Designing a minibinder for a fibronectin type III domain

A protein surface made largely of beta strands poses an awkward chemical problem. Its exposed backbone groups need hydrogen bond partners in the right geometry, while its side chains mix greasy patches with charges that are comfortable in water. A binder has to suit all of these at once. The target here is a fibronectin type III domain-containing protein from Phocaeicola coprophilus, possibly just one domain of it, and the binder is a 92-residue miniprotein. Every structure and every change in binding described below comes from computation, not measurement.

Target sequence: MIDTRYIKWENKAYTVSSNVSLREIRVFGKGYGKKPEKVQVLHVERDSVDACKCRLIWDPVSNADGYVIRYGISPDKLYNSIQVSNDSARLDFRGLNTDQNYYFSIAAYNENGISQYLENLNKH

Starting binder: DDDDRRREIIITIYLPSTDEEYEIDIRYRWNDDDDRFRVVSIEVDTDEGTYEAVIPSDPTAETIEYDVYDDDGILLILFINAVTGEINIFIQ

Predicted structure:
Amino acid sequence: MIDTRYIKWENKAYTVSSNVSLREIRVFGKGYGKKPEKVQVLHVERDSVDACKCRLIWDPVSNADGYVIRYGISPDKLYNSIQVSNDSARLDFRGLNTDQNYYFSIAAYNENGISQYLENLNKH
Amino acid sequence: DDDDRRREIIITIYLPSTDEEYEIDIRYRWNDDDDRFRVVSIEVDTDEGTYEAVIPSDPTAETIEYDVYDDDGILLILFINAVTGEINIFIQ
Repeated sequence: MIDTRYIKWENKAYTVSSNVSLREIRVFGKGYGKKPEKVQVLHVERDSVDACKCRLIWDPVSNADGYVIRYGISPDKLYNSIQVSNDSARLDFRGLNTDQNYYFSIAAYNENGISQYLENLNKH
Repeated sequence: DDDDRRREIIITIYLPSTDEEYEIDIRYRWNDDDDRFRVVSIEVDTDEGTYEAVIPSDPTAETIEYDVYDDDGILLILFINAVTGEINIFIQ
């Protein structure tokens, strides 16, 4: 069953610059189907040479359109996020501070919403 | 007459199946340290009230999660990419 949604947006105060980009707005949730199942396992590996880098590997779940990885410096303050499509169960990225340990979690999403995030996190 | 260091986007979402409407006002300010616009407030108007997101202090990632709470828990989650301008909204 497909729900029809209407999205309207306006720019009220806008600065024209080389950094201004077109916006894509996507809305999820309140569908008739089910959210994906919870991701059960997330493996995190900080690069031994360049600690700004890390590799994340997880077990994909059925019915997912993609995944949201969240991370931060404490387990209750995971404000940073990365979205990935469902065609991969791994992510390599740079953006971490070399002298800082981080906590990572993951959830799966589809048009019906986002799953519960992985709990009981370890630092990396 | 607008400050070139500010930006504001208003998003209206209507869900016909539940007859729900959300008006989301996202305000940005240019951050010199990050050399980009950063979100400084998010206000969500609904039929039941007006709610604000928790704004993280000192965000470092390109995409930041913003949680909006109403009286019952999480109302909306927004993932906003400060570099690309992509916005993903999860209605709870």

In the starting model, binder strand 1 pairs with the target backbone from Tyr6 to Lys12, strand 7 pairs with target Glu24 to Phe28, and strand 5 pairs with target Tyr79 to Ser81. Each round makes an edit to the best design so far, the incumbent, and is judged against it.

Round 1 tries F90V, which is predicted to diminish binding. Binder Phe90, on strand 7, rests against target Phe28, Tyr109, Gly113 and Ile114. With valine there, the binder cannot be placed on the target with confidence, so there are no new contacts to interpret. Valine is probably too short to cover this aromatic and aliphatic patch. The starting design remains the incumbent.

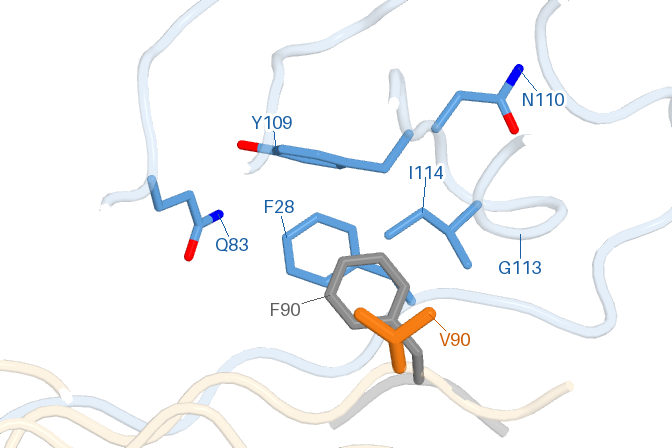
F90V, with the old side chain in gray, the new one in orange, and target residues including Phe28, Tyr109 and Ile114 in blue. Here and below, any dashes link polar atoms that lie close in one sampled model; the description keeps to bonds found in a majority of the models.

Round 2 makes F90W, and the predicted effect is negative. Tryptophan keeps the aromatic character that suits target Phe28 and Tyr109, but again no reliable arrangement of the complex emerges. Since both a smaller and a larger residue fare worse, a tentative inference is that the patch selects for the size and shape of phenylalanine. Binder Phe90 stays.

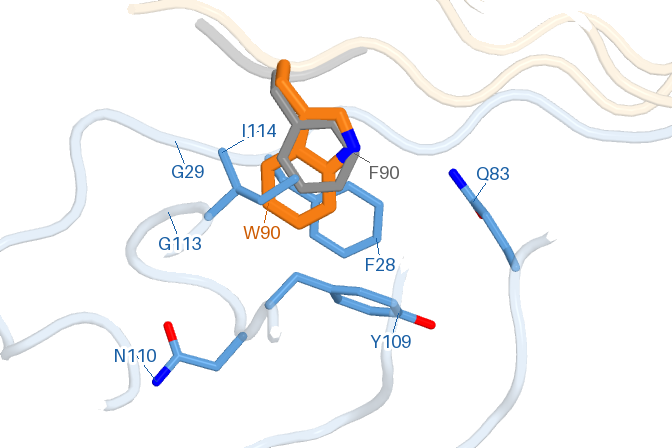
F90W beside target Phe28, Tyr109, Gly113 and Ile114.

In round 3 the edit is L15V, and predicted affinity rises sharply. Binder Leu15, on strand 1, lies against target Arg5 and Lys30, whereas valine touches only Lys30. Elsewhere, binder Thr63 gains packing against target Ser81, and binder Thr84 loses a backbone hydrogen bond to target Ser21. These contacts hardly explain so large a gain. Beta-branched residues favor extended backbones, so valine may steady a strand that pairs with the target. The L15V design becomes the incumbent.

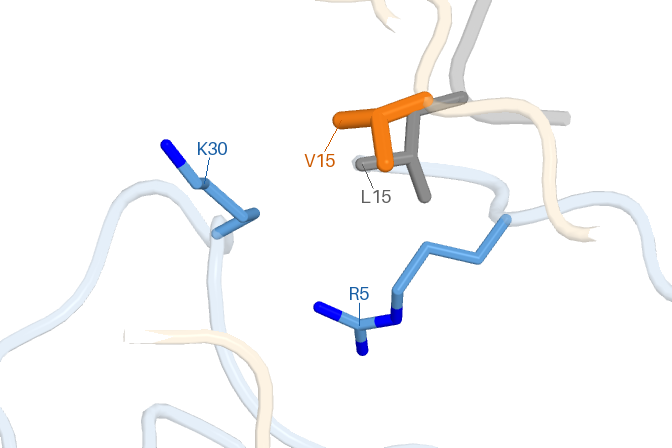
L15V with target Arg5 and Lys30.

Round 4 brings E8D, which is predicted to be neutral. Binder residue 8, on strand 1, makes a backbone hydrogen bond with target Lys12 as either glutamate or aspartate. Shortening the side chain preserves both the charge and the strand pairing, which likely accounts for the indifference. The incumbent keeps Glu8.

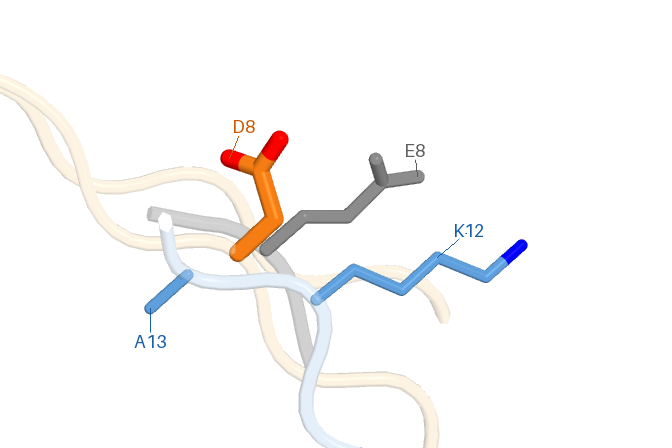
E8D next to target Lys12 and Ala13.

Round 5 tests T12E, and it is predicted to boost binding. Binder Thr12, also on strand 1, shares a backbone hydrogen bond with target Lys8, yet the glutamate has no persistent target contact in this model. The contacts therefore leave the gain unexplained, although a loose attraction between the new carboxylate and target Lys8 is plausible. The incumbent is now L15V+T12E.

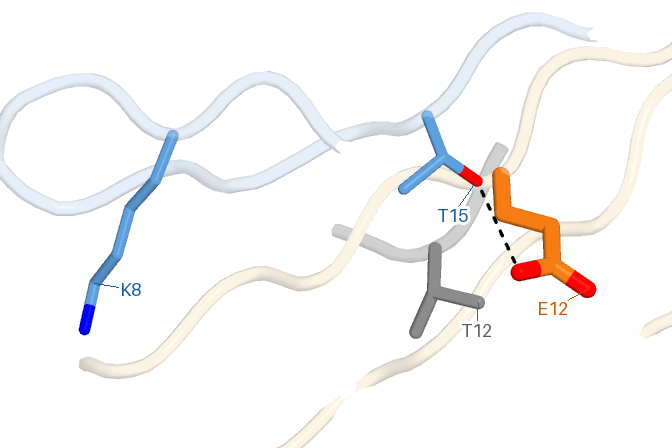
T12E with target Lys8 and Thr15.

Round 6 introduces E86R, and predicted affinity falls. Binder Glu86, on strand 7, sits close to the like charge of target Glu24, and arginine turns that encounter into a salt bridge. Binder Asp4, Val54 and Ile64 also gain contacts with target Thr15, Tyr79 and Asn80, respectively. All of this looks favorable, but target Arg23 and Arg26 are nearby, and Arg26 forms a salt bridge with binder Glu86 in the starting model. The wider neighborhood may prefer an acid. The edit is dropped.

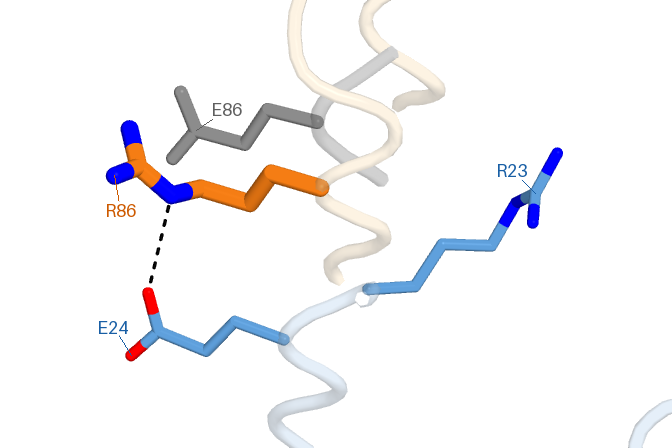
E86R beside target Arg23 and Glu24.

Round 7, V54A, is predicted to be harmful. Binder Val54 lies in a loop and only grazes target Tyr79, while alanine makes no lasting contact. Binder Ile64 picks up packing against target Asn80, evidently without compensating. Even marginal cover for the tyrosine ring may be useful, or valine may help shape its own loop. The incumbent retains Val54.

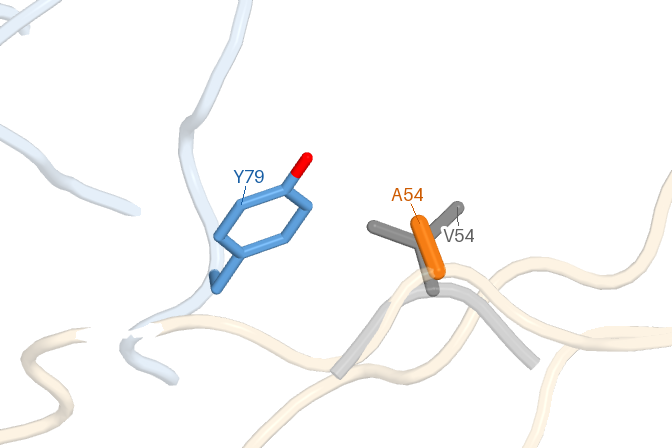
V54A near target Tyr79.

Round 8 tries E86Q, with a negative predicted effect. Glutamine removes the like-charge encounter and packs against target Glu24, and binder Ile64 again meets target Asn80. Neutralizing the charge and reversing it both do worse, which suggests that the acid is worth more near target Arg23 and Arg26 than it costs near Glu24. The incumbent is unchanged.

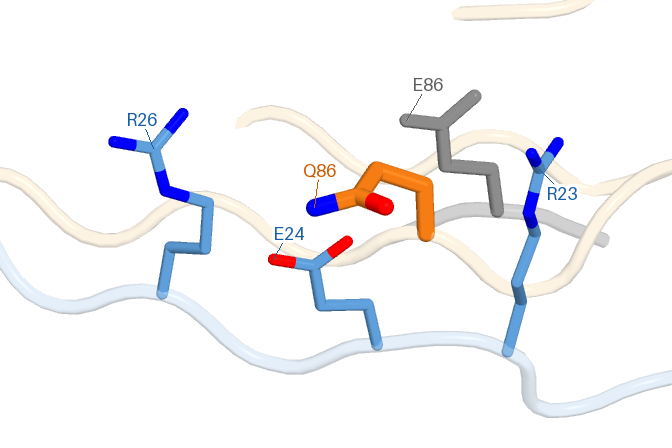
E86Q with target Arg23, Glu24 and Arg26.

The edit in round 9 is Y22T, and it is predicted to be deleterious. Binder Tyr22, on strand 2, brushes target Lys30, and threonine has no stable contact with the target. So light a touch is a thin explanation. The ring may also support the binder's own sheet near that lysine. Binder Tyr22 is kept.

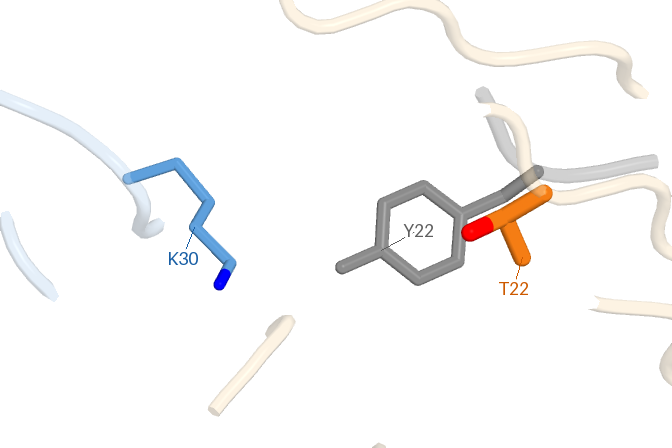
Y22T near target Lys30.

Round 10 makes V15P, and predicted affinity falls steeply. Proline still packs against target Lys30, and binder Ser17 even gains a hydrogen bond to the backbone of that lysine, so the contacts do not account for the loss. The likelier cause is in the binder's main chain: proline has no amide hydrogen and fits poorly in a regular strand. Valine, leucine and proline rank here in the order of their usual strand preference. Binder Val15 stays.

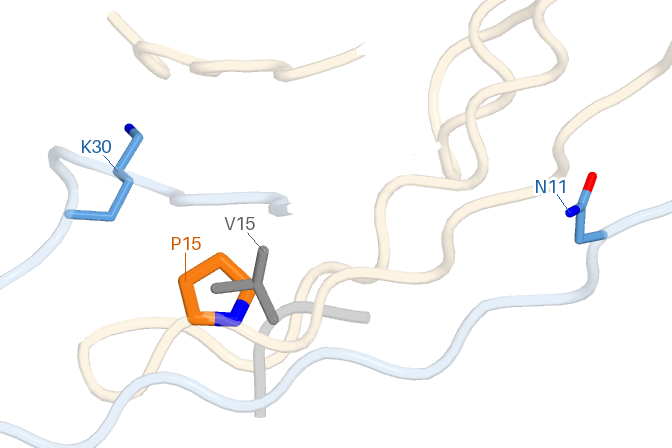
V15P with target Asn11 and Lys30.

Round 11 tests I9M, which is predicted to be harmless but no improvement. Binder Ile9, on strand 1, has no consistent target contact, whereas methionine reaches target Trp9, Leu22 and Ile25. Binder Arg7 trades packing against target Val20 for a hydrogen bond to Ser18, and binder Tyr14 and Ile26 gain packing against target Tyr6 and Leu22, respectively. The cost of ordering a flexible methionine and losing a beta-branched residue may cancel the added contact. The edit is not carried forward.

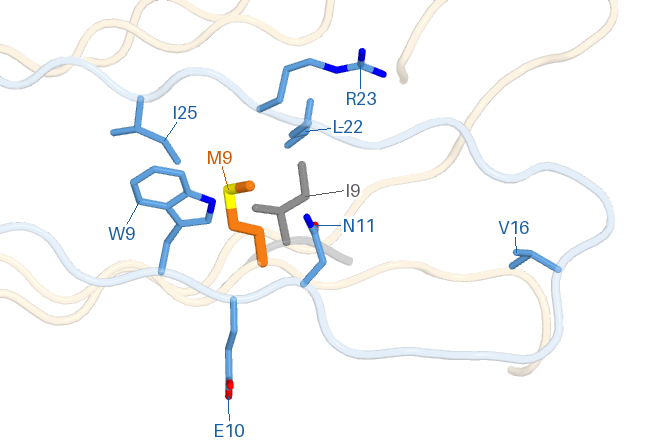
I9M among target Trp9, Leu22 and Ile25.

In round 12, E65A is predicted to be beneficial. Binder Glu65, on strand 5, forms a salt bridge with target Arg70 and a hydrogen bond to target Tyr117. Alanine gives these up, packs against Arg70 and keeps the backbone pairing with target Tyr79. Meanwhile binder Asp67 takes over the salt bridge, binder Val54 settles against Tyr79, and binder Thr63 exchanges packing for a backbone hydrogen bond at target Ser81. The small side chain may let the strand sit better while a neighbor satisfies the arginine. The incumbent becomes L15V+T12E+E65A.

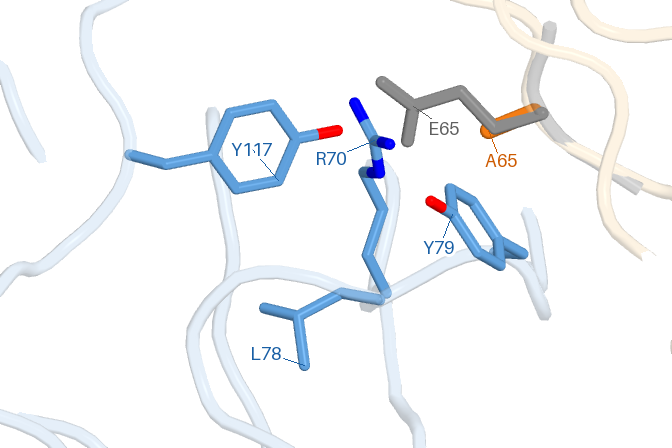
E65A with target Arg70, Tyr79 and Tyr117.

Round 13 is I87V, and predicted affinity holds about level. Both residues keep binder strand 7 hydrogen bonded to the backbone of target Glu24 and Arg26, and both lean on target Ile25. The extra carbon of isoleucine appears to add little. With no gain, the incumbent keeps Ile87.

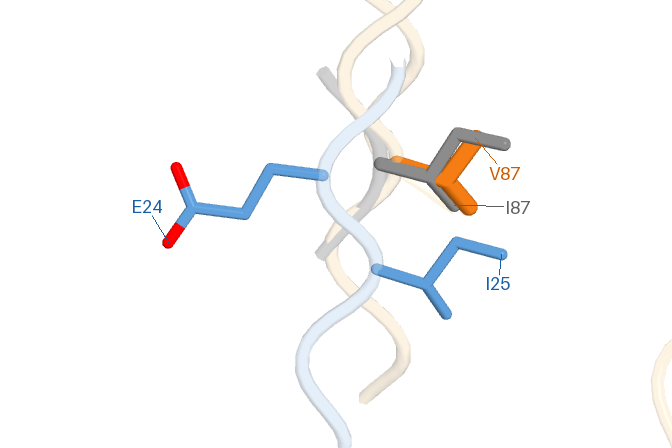
I87V beside target Glu24 and Ile25.

Round 14 tries E86D, and the predicted effect is neutral. In the incumbent, binder Glu86 forms a salt bridge with target Arg26. Aspartate loses it and gains a hydrogen bond to the backbone of target Glu24, while remaining near that residue's charge. Set beside arginine and glutamine, this suggests that negative charge matters more here than any particular salt bridge. Binder Glu86 remains.

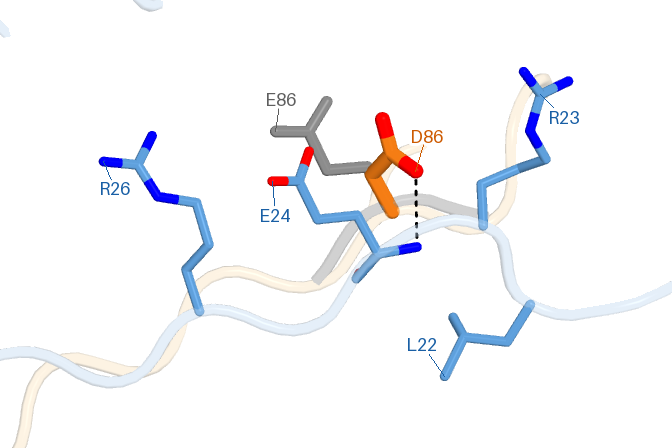
E86D with target Arg23, Glu24 and Arg26.

Round 15 makes D67Q, which is predicted to diminish binding. The salt bridge from binder Asp67, on strand 5, to target Arg70 becomes a hydrogen bond from a neutral amide, and binder Val54 loses its packing against target Tyr79. With binder Glu65 already gone, the arginine is probably left short of a countercharge. The edit is discarded.

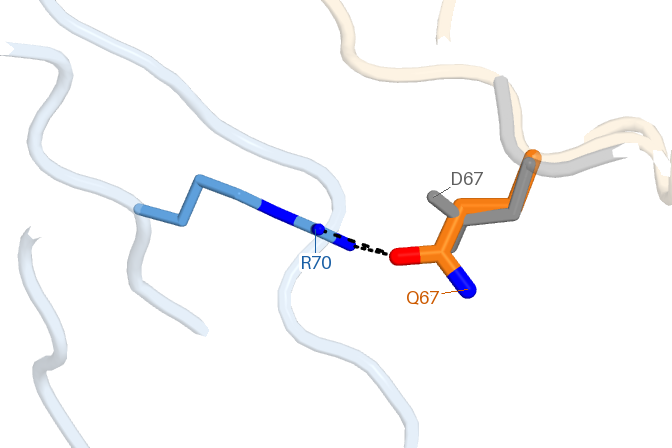
D67Q next to target Arg70.

Round 16 tests I64V, and it is predicted to be neutral. Binder Ile64, on strand 5, only skims target Tyr79 and Ser81, while valine rests against Tyr79. Both are hydrophobic and beta-branched, which presumably makes them near equivalents here. The incumbent stands.

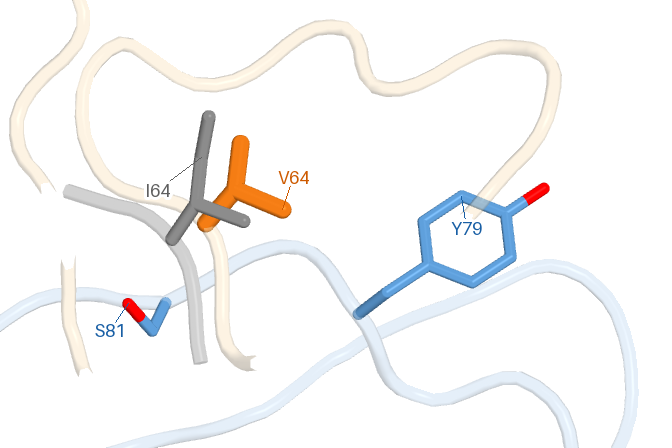
I64V with target Tyr79 and Ser81.

The best design overall is L15V+T12E+E65A. Its predicted binding is far better than that of the starting design, and its interface is modelled with confidence.

Final binder: DDDDRRREIIIEIYVPSTDEEYEIDIRYRWNDDDDRFRVVSIEVDTDEGTYEAVIPSDPTAETIAYDVYDDDGILLILFINAVTGEINIFIQ

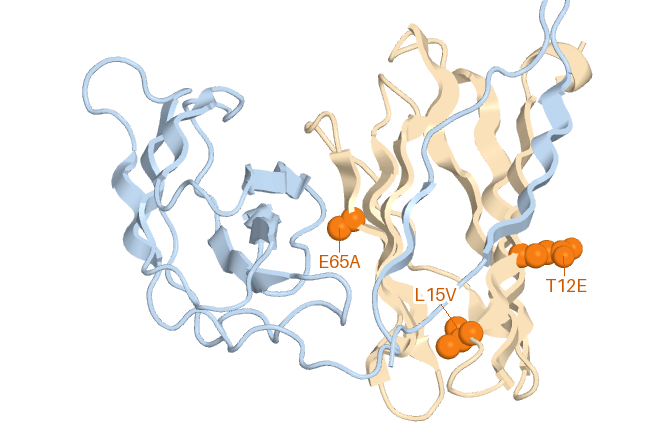
The whole final complex, with the target in pale blue, the binder in pale orange, and the side chains changed by L15V+T12E+E65A as orange spheres.

The predictions favor a binder that holds this target through backbone pairing along strands 1, 5 and 7, with hydrophobic side chains alongside. In the final model, binder Ile11 and Ile87 cover target Ile25, and binder Ile13, Ile89 and Ile91 cover target Val27. Binder Phe79 lies against target Val68 and Ile114. Of these binder positions only 87 is tested, and it tolerates valine. Binder position 90 prefers phenylalanine against target Phe28 and Tyr109, and position 15 does best with a strand-forming valine beside target Lys30.

They also favor well-placed acids on the binder: glutamate at 12, which in the final model packs against target Lys8 and pairs with its backbone; either acid at 86, near target Arg26; and aspartate at 67 for target Arg70, with a small alanine at 65. The binder changes they disfavor are proline at 15, valine or tryptophan at 90, loss of the negative charge at 67 or 86, and trimming Tyr22 or Val54, however light their contacts appear.